# Side-chain changes in a minibinder for ketopantoate reductase

The target was ketopantoate reductase PanE/ApbA from Sulfobacillus thermosulfidooxidans.

Target sequence: MRIAVRGAGSIGTIVGAYLSAHGVDVELITRNQAQVDALNQFGARITEAIRTVPVPALPPDHMSGTYDLVLLLTKQLRNREVLTHLLGYLGAQTIVCSLQNGIPEAEVAAIVGPQCVIGGSIEFGATGTKPGVSRLTTSLEHLRQYAFQIGE

Starting binder sequence: QNLRYFKAYIFITVAEALLTGKVDEEKIRKKFEKYGMEELAEEFIEFLKSKDSELFKKFEKDLKKYL

Predicted starting complex, target first:
Amino acid sequence: MRIAVRGAGSIGTIVGAYLSAHGVDVELITRNQAQVDALNQFGARITEAIRTVPVPALPPDHMSGTYDLVLLLTKQLRNREVLTHLLGYLGAQTIVCSLQNGIPEAEVAAIVGPQCVIGGSIEFGATGTKPGVSRLTTSLEHLRQYAFQIGE
Amino acid sequence: QNLRYFKAYIFITVAEALLTGKVDEEKIRKKFEKYGMEELAEEFIEFLKSKDSELFKKFEKDLKKYL
């Protein structure tokens, strides 16, 4: 399966890196060229893991083909532009998993179609300290129950 | 059954297990049973515990037979 993480802030980088490290076919999509360059040159660095993880990153205009799953992690800003552009990369079986904070699944569904959208939430925090470097801000104790929730 | 949801559930569960370091085997078995795929649950759990990418490739191949 071919996966896109649309939004490579600190949370998206952690999610994409862990998936990539374990043989999942994933790429990170961000307009932040400094992030793209750092991820491709050095890999994703997750401070708690004290290691780097290879994960491909690209700007949105370098996307090609179709994806089986898109994890939508961009912030609210420019959401219509992001989703309209994304339409060109959705196949008949593509699922868009909306993990954006404060953005209703219905707004995503209005642009990409309700039949391909799944809503969810991120239950942990992270921060980017510099390009390609992310730090988990939620304690391990708080993560013991949930890191994600998704709806049927 | 919503098989599209189940595909997303698999990848979210991979990300969660790797991030938290925990595998809730009973929850996973129940979810796979709900989708008529209980035979794949142990294969998926084995991957999550070992983190062996070859086991994930095998699991993906076997999953395609149900989709």

All structures and shifts in binding described here were computed, not measured.

## Design 1

The mutant carried L to F at position 18; predicted target binding was enhanced. Both side chains, in the binder's first helix, lay against target Y18 and H22. The partners were unchanged, so the gain probably came from a flat ring fitting those aromatic neighbors better than branched leucine did. This became the working design.

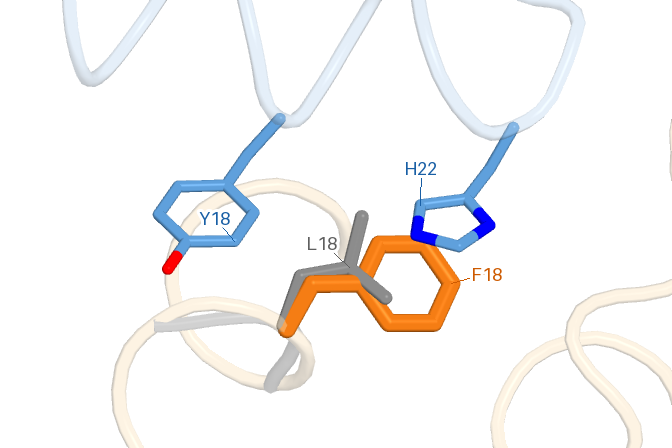
L to F at position 18 beside target Y18 and H22, with the old side chain gray, the new one orange and target residues blue. Dashes in these pictures mark polar contacts in a single prediction; the description keeps to bonds found in a majority of the models.

## Design 2

Under Y to M at position 5, computed affinity fell sharply. In the first helix, binder Y5 had spanned target I118, I150, G151 and E152, whereas methionine reached only I118 and E152. Binder Y35 also lost its hydrogen bond to target E152. The broad ring seemed to cover this patch in a way a slender chain could not, and it was retained.

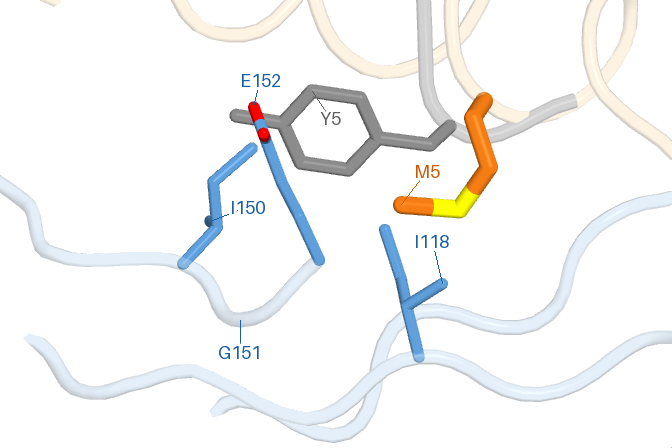
Y to M at position 5, with target I118, I150, G151 and E152.

## Design 3

Pairing V to I at position 14 with K to G at position 51 had a favorable predicted effect on binding. The larger isoleucine kept valine's contact with target L19 and also reached target V24. In a binder loop, K51 had rested against target H22, and glycine hydrogen-bonded to that residue through its backbone. Either change could have helped, and both entered the working design.

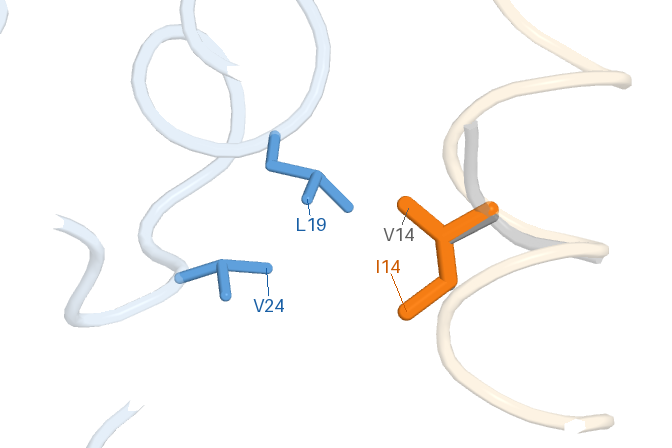
V to I at position 14, with target L19 and V24.

## Design 4

This mutant combined E to K at position 16 with M to L at position 37; modelled binding was greatly diminished. Binder E16 had hydrogen-bonded to the backbone of target A147 and F148. Lysine, whose charged tip cannot accept hydrogen bonds, merely leaned on target F148. Binder position 37 had no lasting target contact in either form, making the lost bonds the likelier cause, though not an isolated one. Neither change was kept.

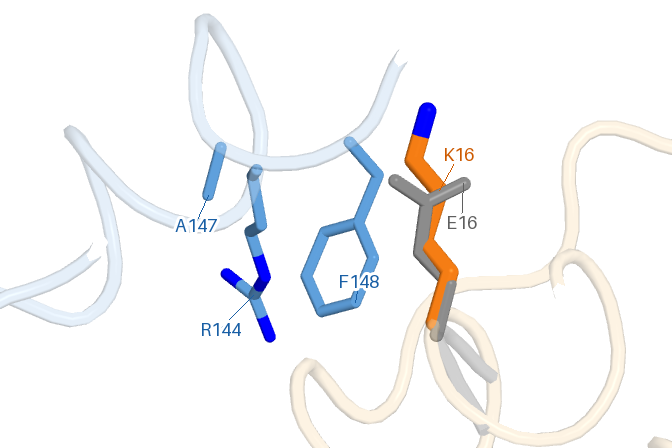
E to K at position 16, with target R144, A147 and F148.

## Design 5

With K to N at position 49, expected affinity held steady. Neither residue at this site in the third helix made sustained contact with the target, consistent with a polar swap mattering little. The working design kept lysine.

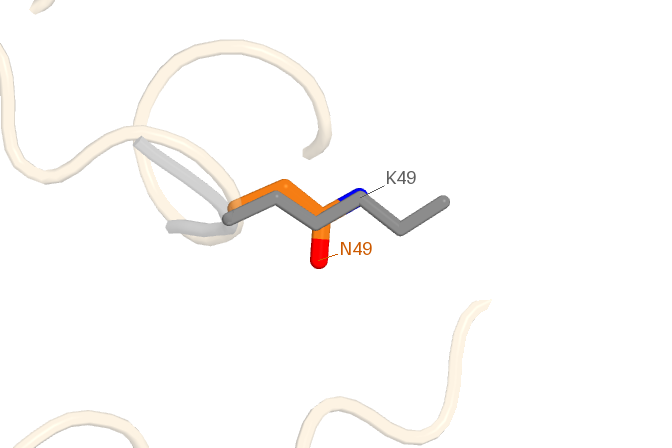
K to N at position 49, with no target residue near enough to draw.

## Design 6

The computed effect of F to L at position 6 was essentially null. Although it lay in the first helix, this position engaged the target steadily with neither side chain. Binder A8 and Y9 settled against target I118 and I150, respectively, without evident benefit, and the change was set aside.

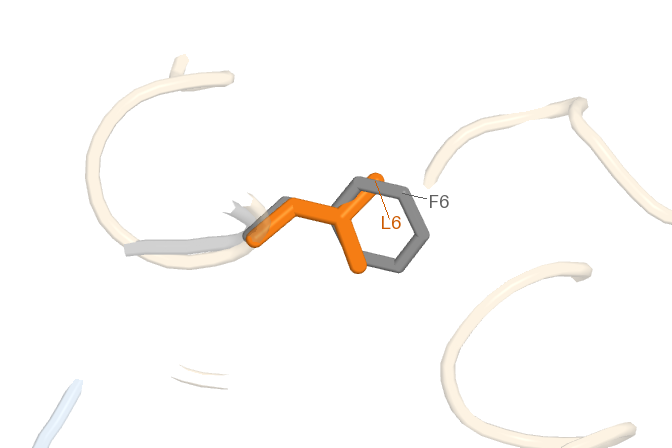
F to L at position 6, with no target residue close enough to show.

## Design 7

The mutant bore I to Y at position 12 and S to T at position 53; predicted binding was much weaker. Like isoleucine, binder Y12 touched target F148 and I150, and it added a hydrogen bond to the backbone of target Q149. In the fourth helix, threonine sat more fully against target H22 and G23 than serine had.

However, binder A15 lost target L19, and binder E16 lost its bond to the backbone of target F148. The bulky tyrosine may have displaced its neighbors, although threonine could have contributed. Both changes were dropped.

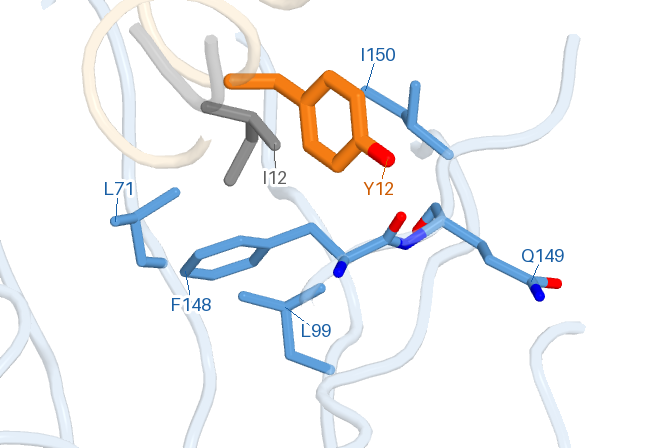
I to Y at position 12, with target L71, L99, F148, Q149 and I150.

## Design 8

Under F to W at position 18, modelled affinity went down steeply. Tryptophan still met target Y18 and H22 and even hydrogen-bonded to the latter, while binder R4 stopped resting against target Q115. These contacts did not readily explain so large a loss, though the double ring may have been too big for the site. Phenylalanine stayed.

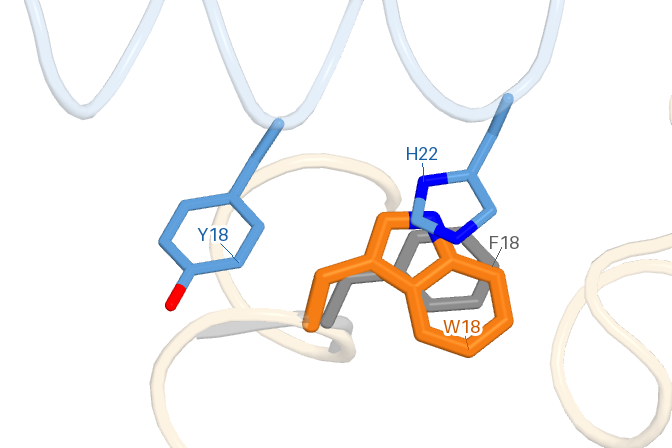
F to W at position 18, with target Y18 and H22.

## Design 9

Together, E to L at position 16, G to S at position 51 and S to N at position 53 were predicted to be strongly unfavorable. Leucine remained against target A147 and F148, but its hydrocarbon side chain could not bond to their backbone. Binder S51 lacked glycine's backbone bond to target H22, and binder position 53 still only grazed the target. The missing hydrogen bonds plausibly explained the decline, and the working design stood.

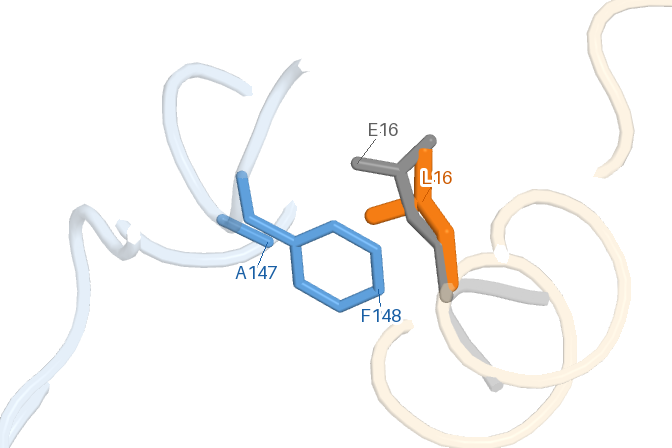
E to L at position 16, with target A147 and F148.

## Design 10

This mutant had Y to H at position 9, F to Q at position 18 and L to F at position 19; computed binding was greatly reduced. Where binder Y9 had brushed target I150, histidine made firmer contact and bonded to the backbone of target G151. Binder F19 kept leucine's partners, target Y18, F124 and L136, and added target I14, L143, A147 and F148.

Glutamine stayed beside target Y18 and H22 but offered them no ring. That loss, or crowding at binder position 19, may have outweighed the added contacts. None of the changes was adopted.

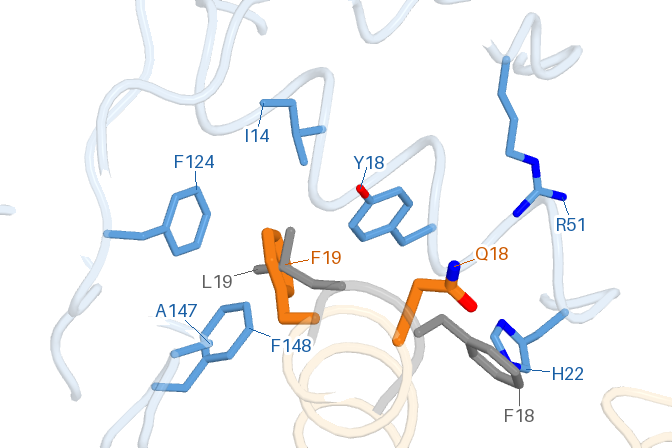
L to F at position 19 and F to Q at position 18, with target residues including Y18, H22, F124 and F148.

## Design 11

Under Y to D at position 5, F to L at position 11 and E to I at position 16, predicted affinity dropped heavily. The binder could not be placed reliably, leaving its new contacts unknown. Previously, binder F11 had nestled among target M1, I3, V24 and L69. Shrinking it while removing the binder's Y5 ring and E16 hydrogen bonds probably weakened several anchors at once. The working design was unchanged.

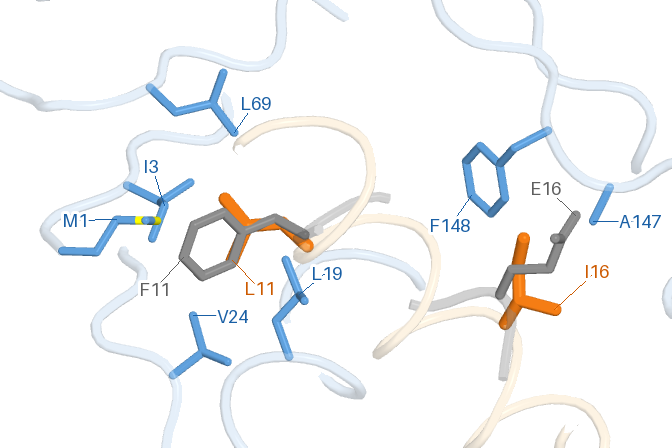
F to L at position 11 and E to I at position 16, with target residues including M1, I3, V24, L69, A147 and F148.

## Design 12

The modelled effect of R to L at position 4, I to K at position 14 and L to R at position 19 was highly unfavorable. No dependable bound arrangement emerged. Binder R4 had bonded to the backbone of target Q115, which leucine's side chain could not do, and binder I14 and L19 had faced largely hydrophobic surfaces. Burying charges there was probably costly, though the changes were not separated. All were discarded.

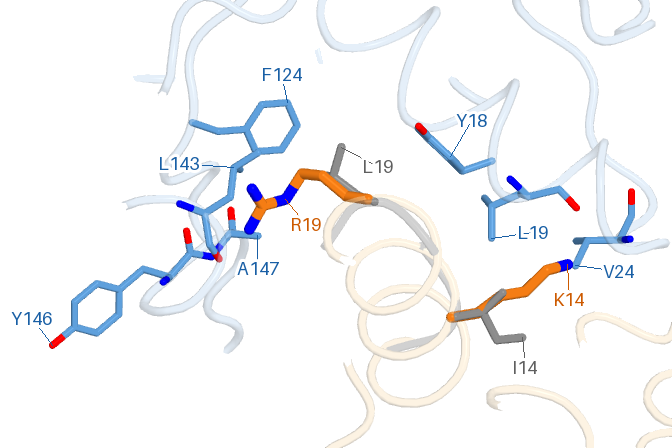
L to R at position 19 and I to K at position 14, overlaid on the earlier design's pose near target Y18, L19, V24 and F124.

## Design 13

The mutant joined A to V at position 15 with L to Y at position 19; expected binding was markedly diminished. Valine added target V15 and Y18 to alanine's partners, target L19 and F148. Tyrosine reached target L143 and A147 and bonded to the backbone of target T138. Meanwhile, binder I14 lost target V24, and binder E16 no longer lay against target F148, suggesting that extra bulk had shifted the helix. Neither change was carried forward.

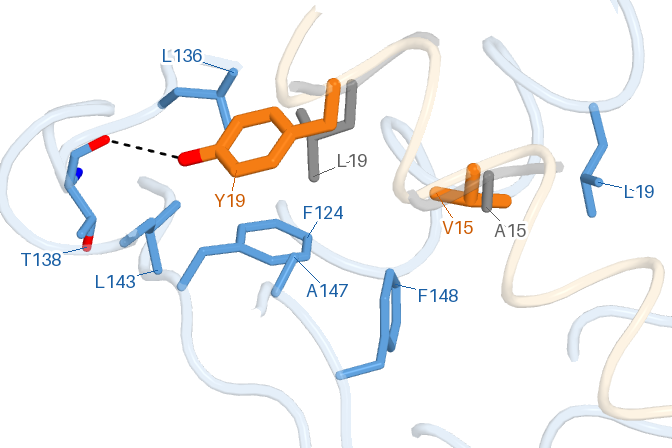
L to Y at position 19 and A to V at position 15, with target residues including L19, F124, T138 and F148.

## Design 14

With G to N at position 51, computed affinity went far down. Asparagine touched target H22, but the backbone hydrogen bond disappeared, as it had with serine. The original lysine had lacked it too. Glycine's conformational freedom probably let the loop present its backbone to the histidine, and this lone change showed that the position mattered to the prediction. Glycine remained.

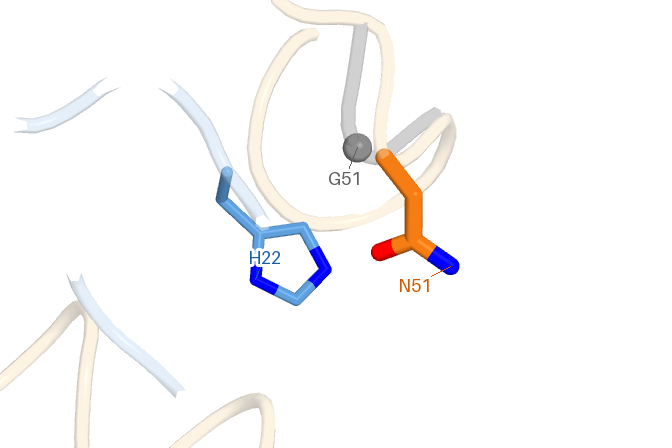
G to N at position 51, with target H22.

## Design 15

Combining E to D at position 16, F to D at position 56 and E to L at position 60 had a very unfavorable predicted effect. Binder D16 preserved the backbone bonds to target A147 and F148. In the fourth helix, binder D56 left target G23 and V24 to bond with target H22. Binder L60 took up the vacated patch but lost glutamate's bond to the backbone of target M1. This rearrangement may have been costly, though the shorter acid at position 16 could have shared responsibility. The set was rejected.

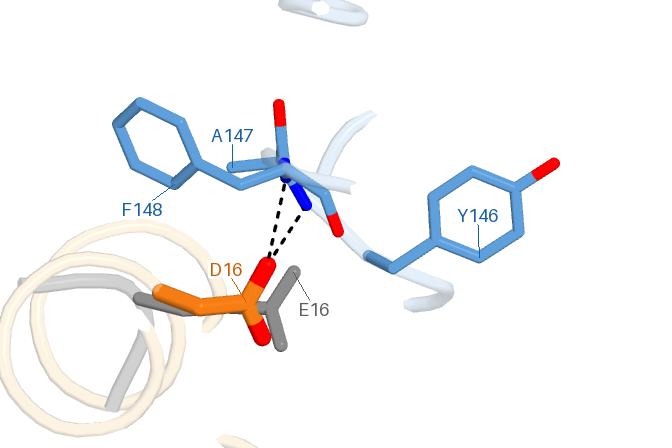
E to D at position 16, with target Y146, A147 and F148.

## Design 16

This mutant contained A to M at position 8, Y to T at position 9 and K to L at position 34; modelled binding was severely weakened. Its placement on the target was uncertain. Binder A8 had lightly touched target L69, I95 and I150, perhaps leaving too little room for methionine, while binder Y9 had only skimmed the surface. Leucine also could not supply the salt bridge from binder K34, in the second helix, to target E152. The working design was retained.

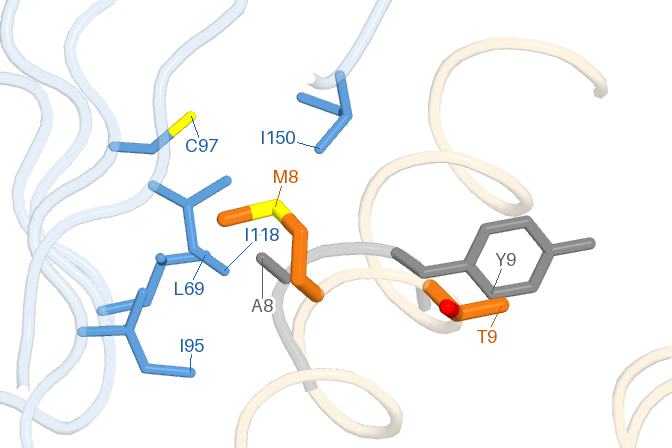
A to M at position 8 and Y to T at position 9, with target L69, I95, C97, I118 and I150.

## Design 17

Under Y to V at position 9 and F to M at position 18, expected affinity declined sharply. Valine, like tyrosine, scarcely reached target I150, and methionine still met target Y18 and H22. Binder Y5, however, lost target I150 and G151. Either that slippage or the missing ring at binder position 18 might have accounted for the result, and neither change was kept.

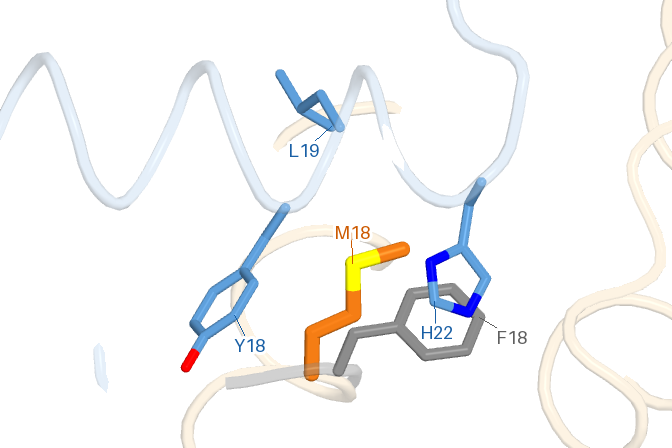
F to M at position 18, with target Y18, L19 and H22.

## Design 18

The computed effect of L to I at position 19, L to K at position 55 and D to K at position 62 was favorable. Isoleucine kept target Y18, F124 and L136 and added target I14 and F148, with different branching but no extra bulk. The two fourth-helix positions had no persistent target contact before or after, although binder S53 now rested on target H22 and binder L67 on target M1. A snugger fit at position 19 was plausible, as was an indirect effect of the lysines. All three changes entered the working design.

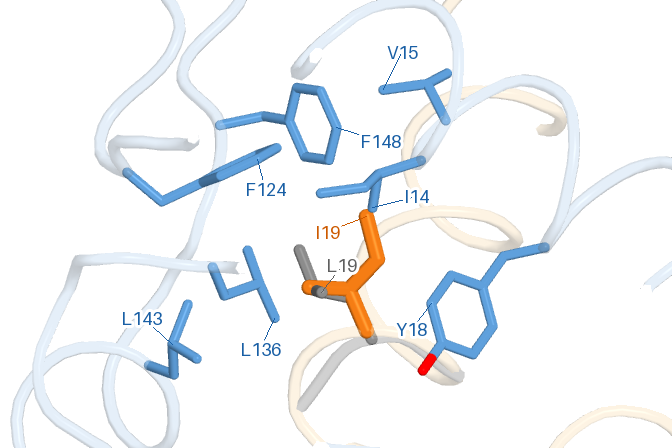
L to I at position 19, with target residues including I14, Y18, F124, L136 and F148.

## The resulting binder and what the target favored

Design 18 was the best overall, with predicted binding far better than the start and a confidently modelled interface. It carried V to I at position 14, L to F at position 18, L to I at position 19, K to G at position 51, L to K at position 55 and D to K at position 62.

Final binder sequence: QNLRYFKAYIFITIAEAFITGKVDEEKIRKKFEKYGMEELAEEFIEFLKSGDSEKFKKFEKKLKKYL

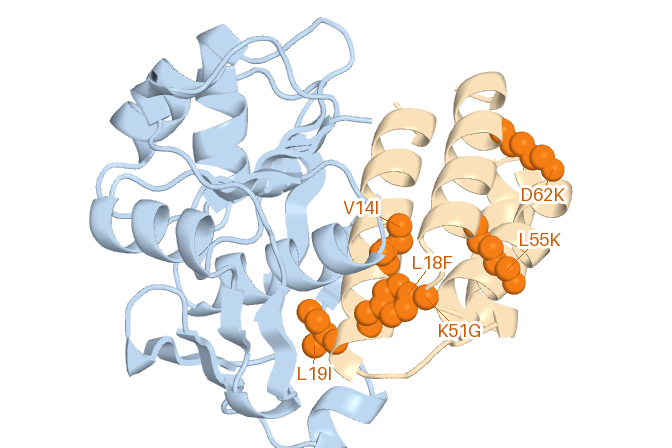
The whole final complex, with the target pale blue, the binder pale orange and side chains that differ from the start as orange spheres.

The predictions favored a first helix with a closely fitted hydrophobic face. The clearest preferences were tyrosine at binder position 5, across target I118 and I150, and phenylalanine at position 18, against target Y18 and H22, where it outperformed both leucine and tryptophan. Combined changes gave less direct support for aromatic F11, small A8 and A15, and isoleucine at binder positions 12, 14 and 19.

Around that face, the favored designs kept polar anchors: binder E16 on the backbone of target A147 and F148, binder R4 on that of target Q115, and binder K31, K34 and Y35 around target E152. They also kept binder F56 against target V24 and binder E60 at target M1. Glycine was preferred at binder position 51, although its bond to target H22 was not among the final model's contacts.

The predictions argued against designs that put charges on the hydrophobic face, removed the acid at binder position 16, or enlarged binder positions 8, 12, 15 or 19, though each was tried alongside other changes. Extra contacts from a bulkier residue often accompanied weaker predicted binding when established contacts were lost elsewhere.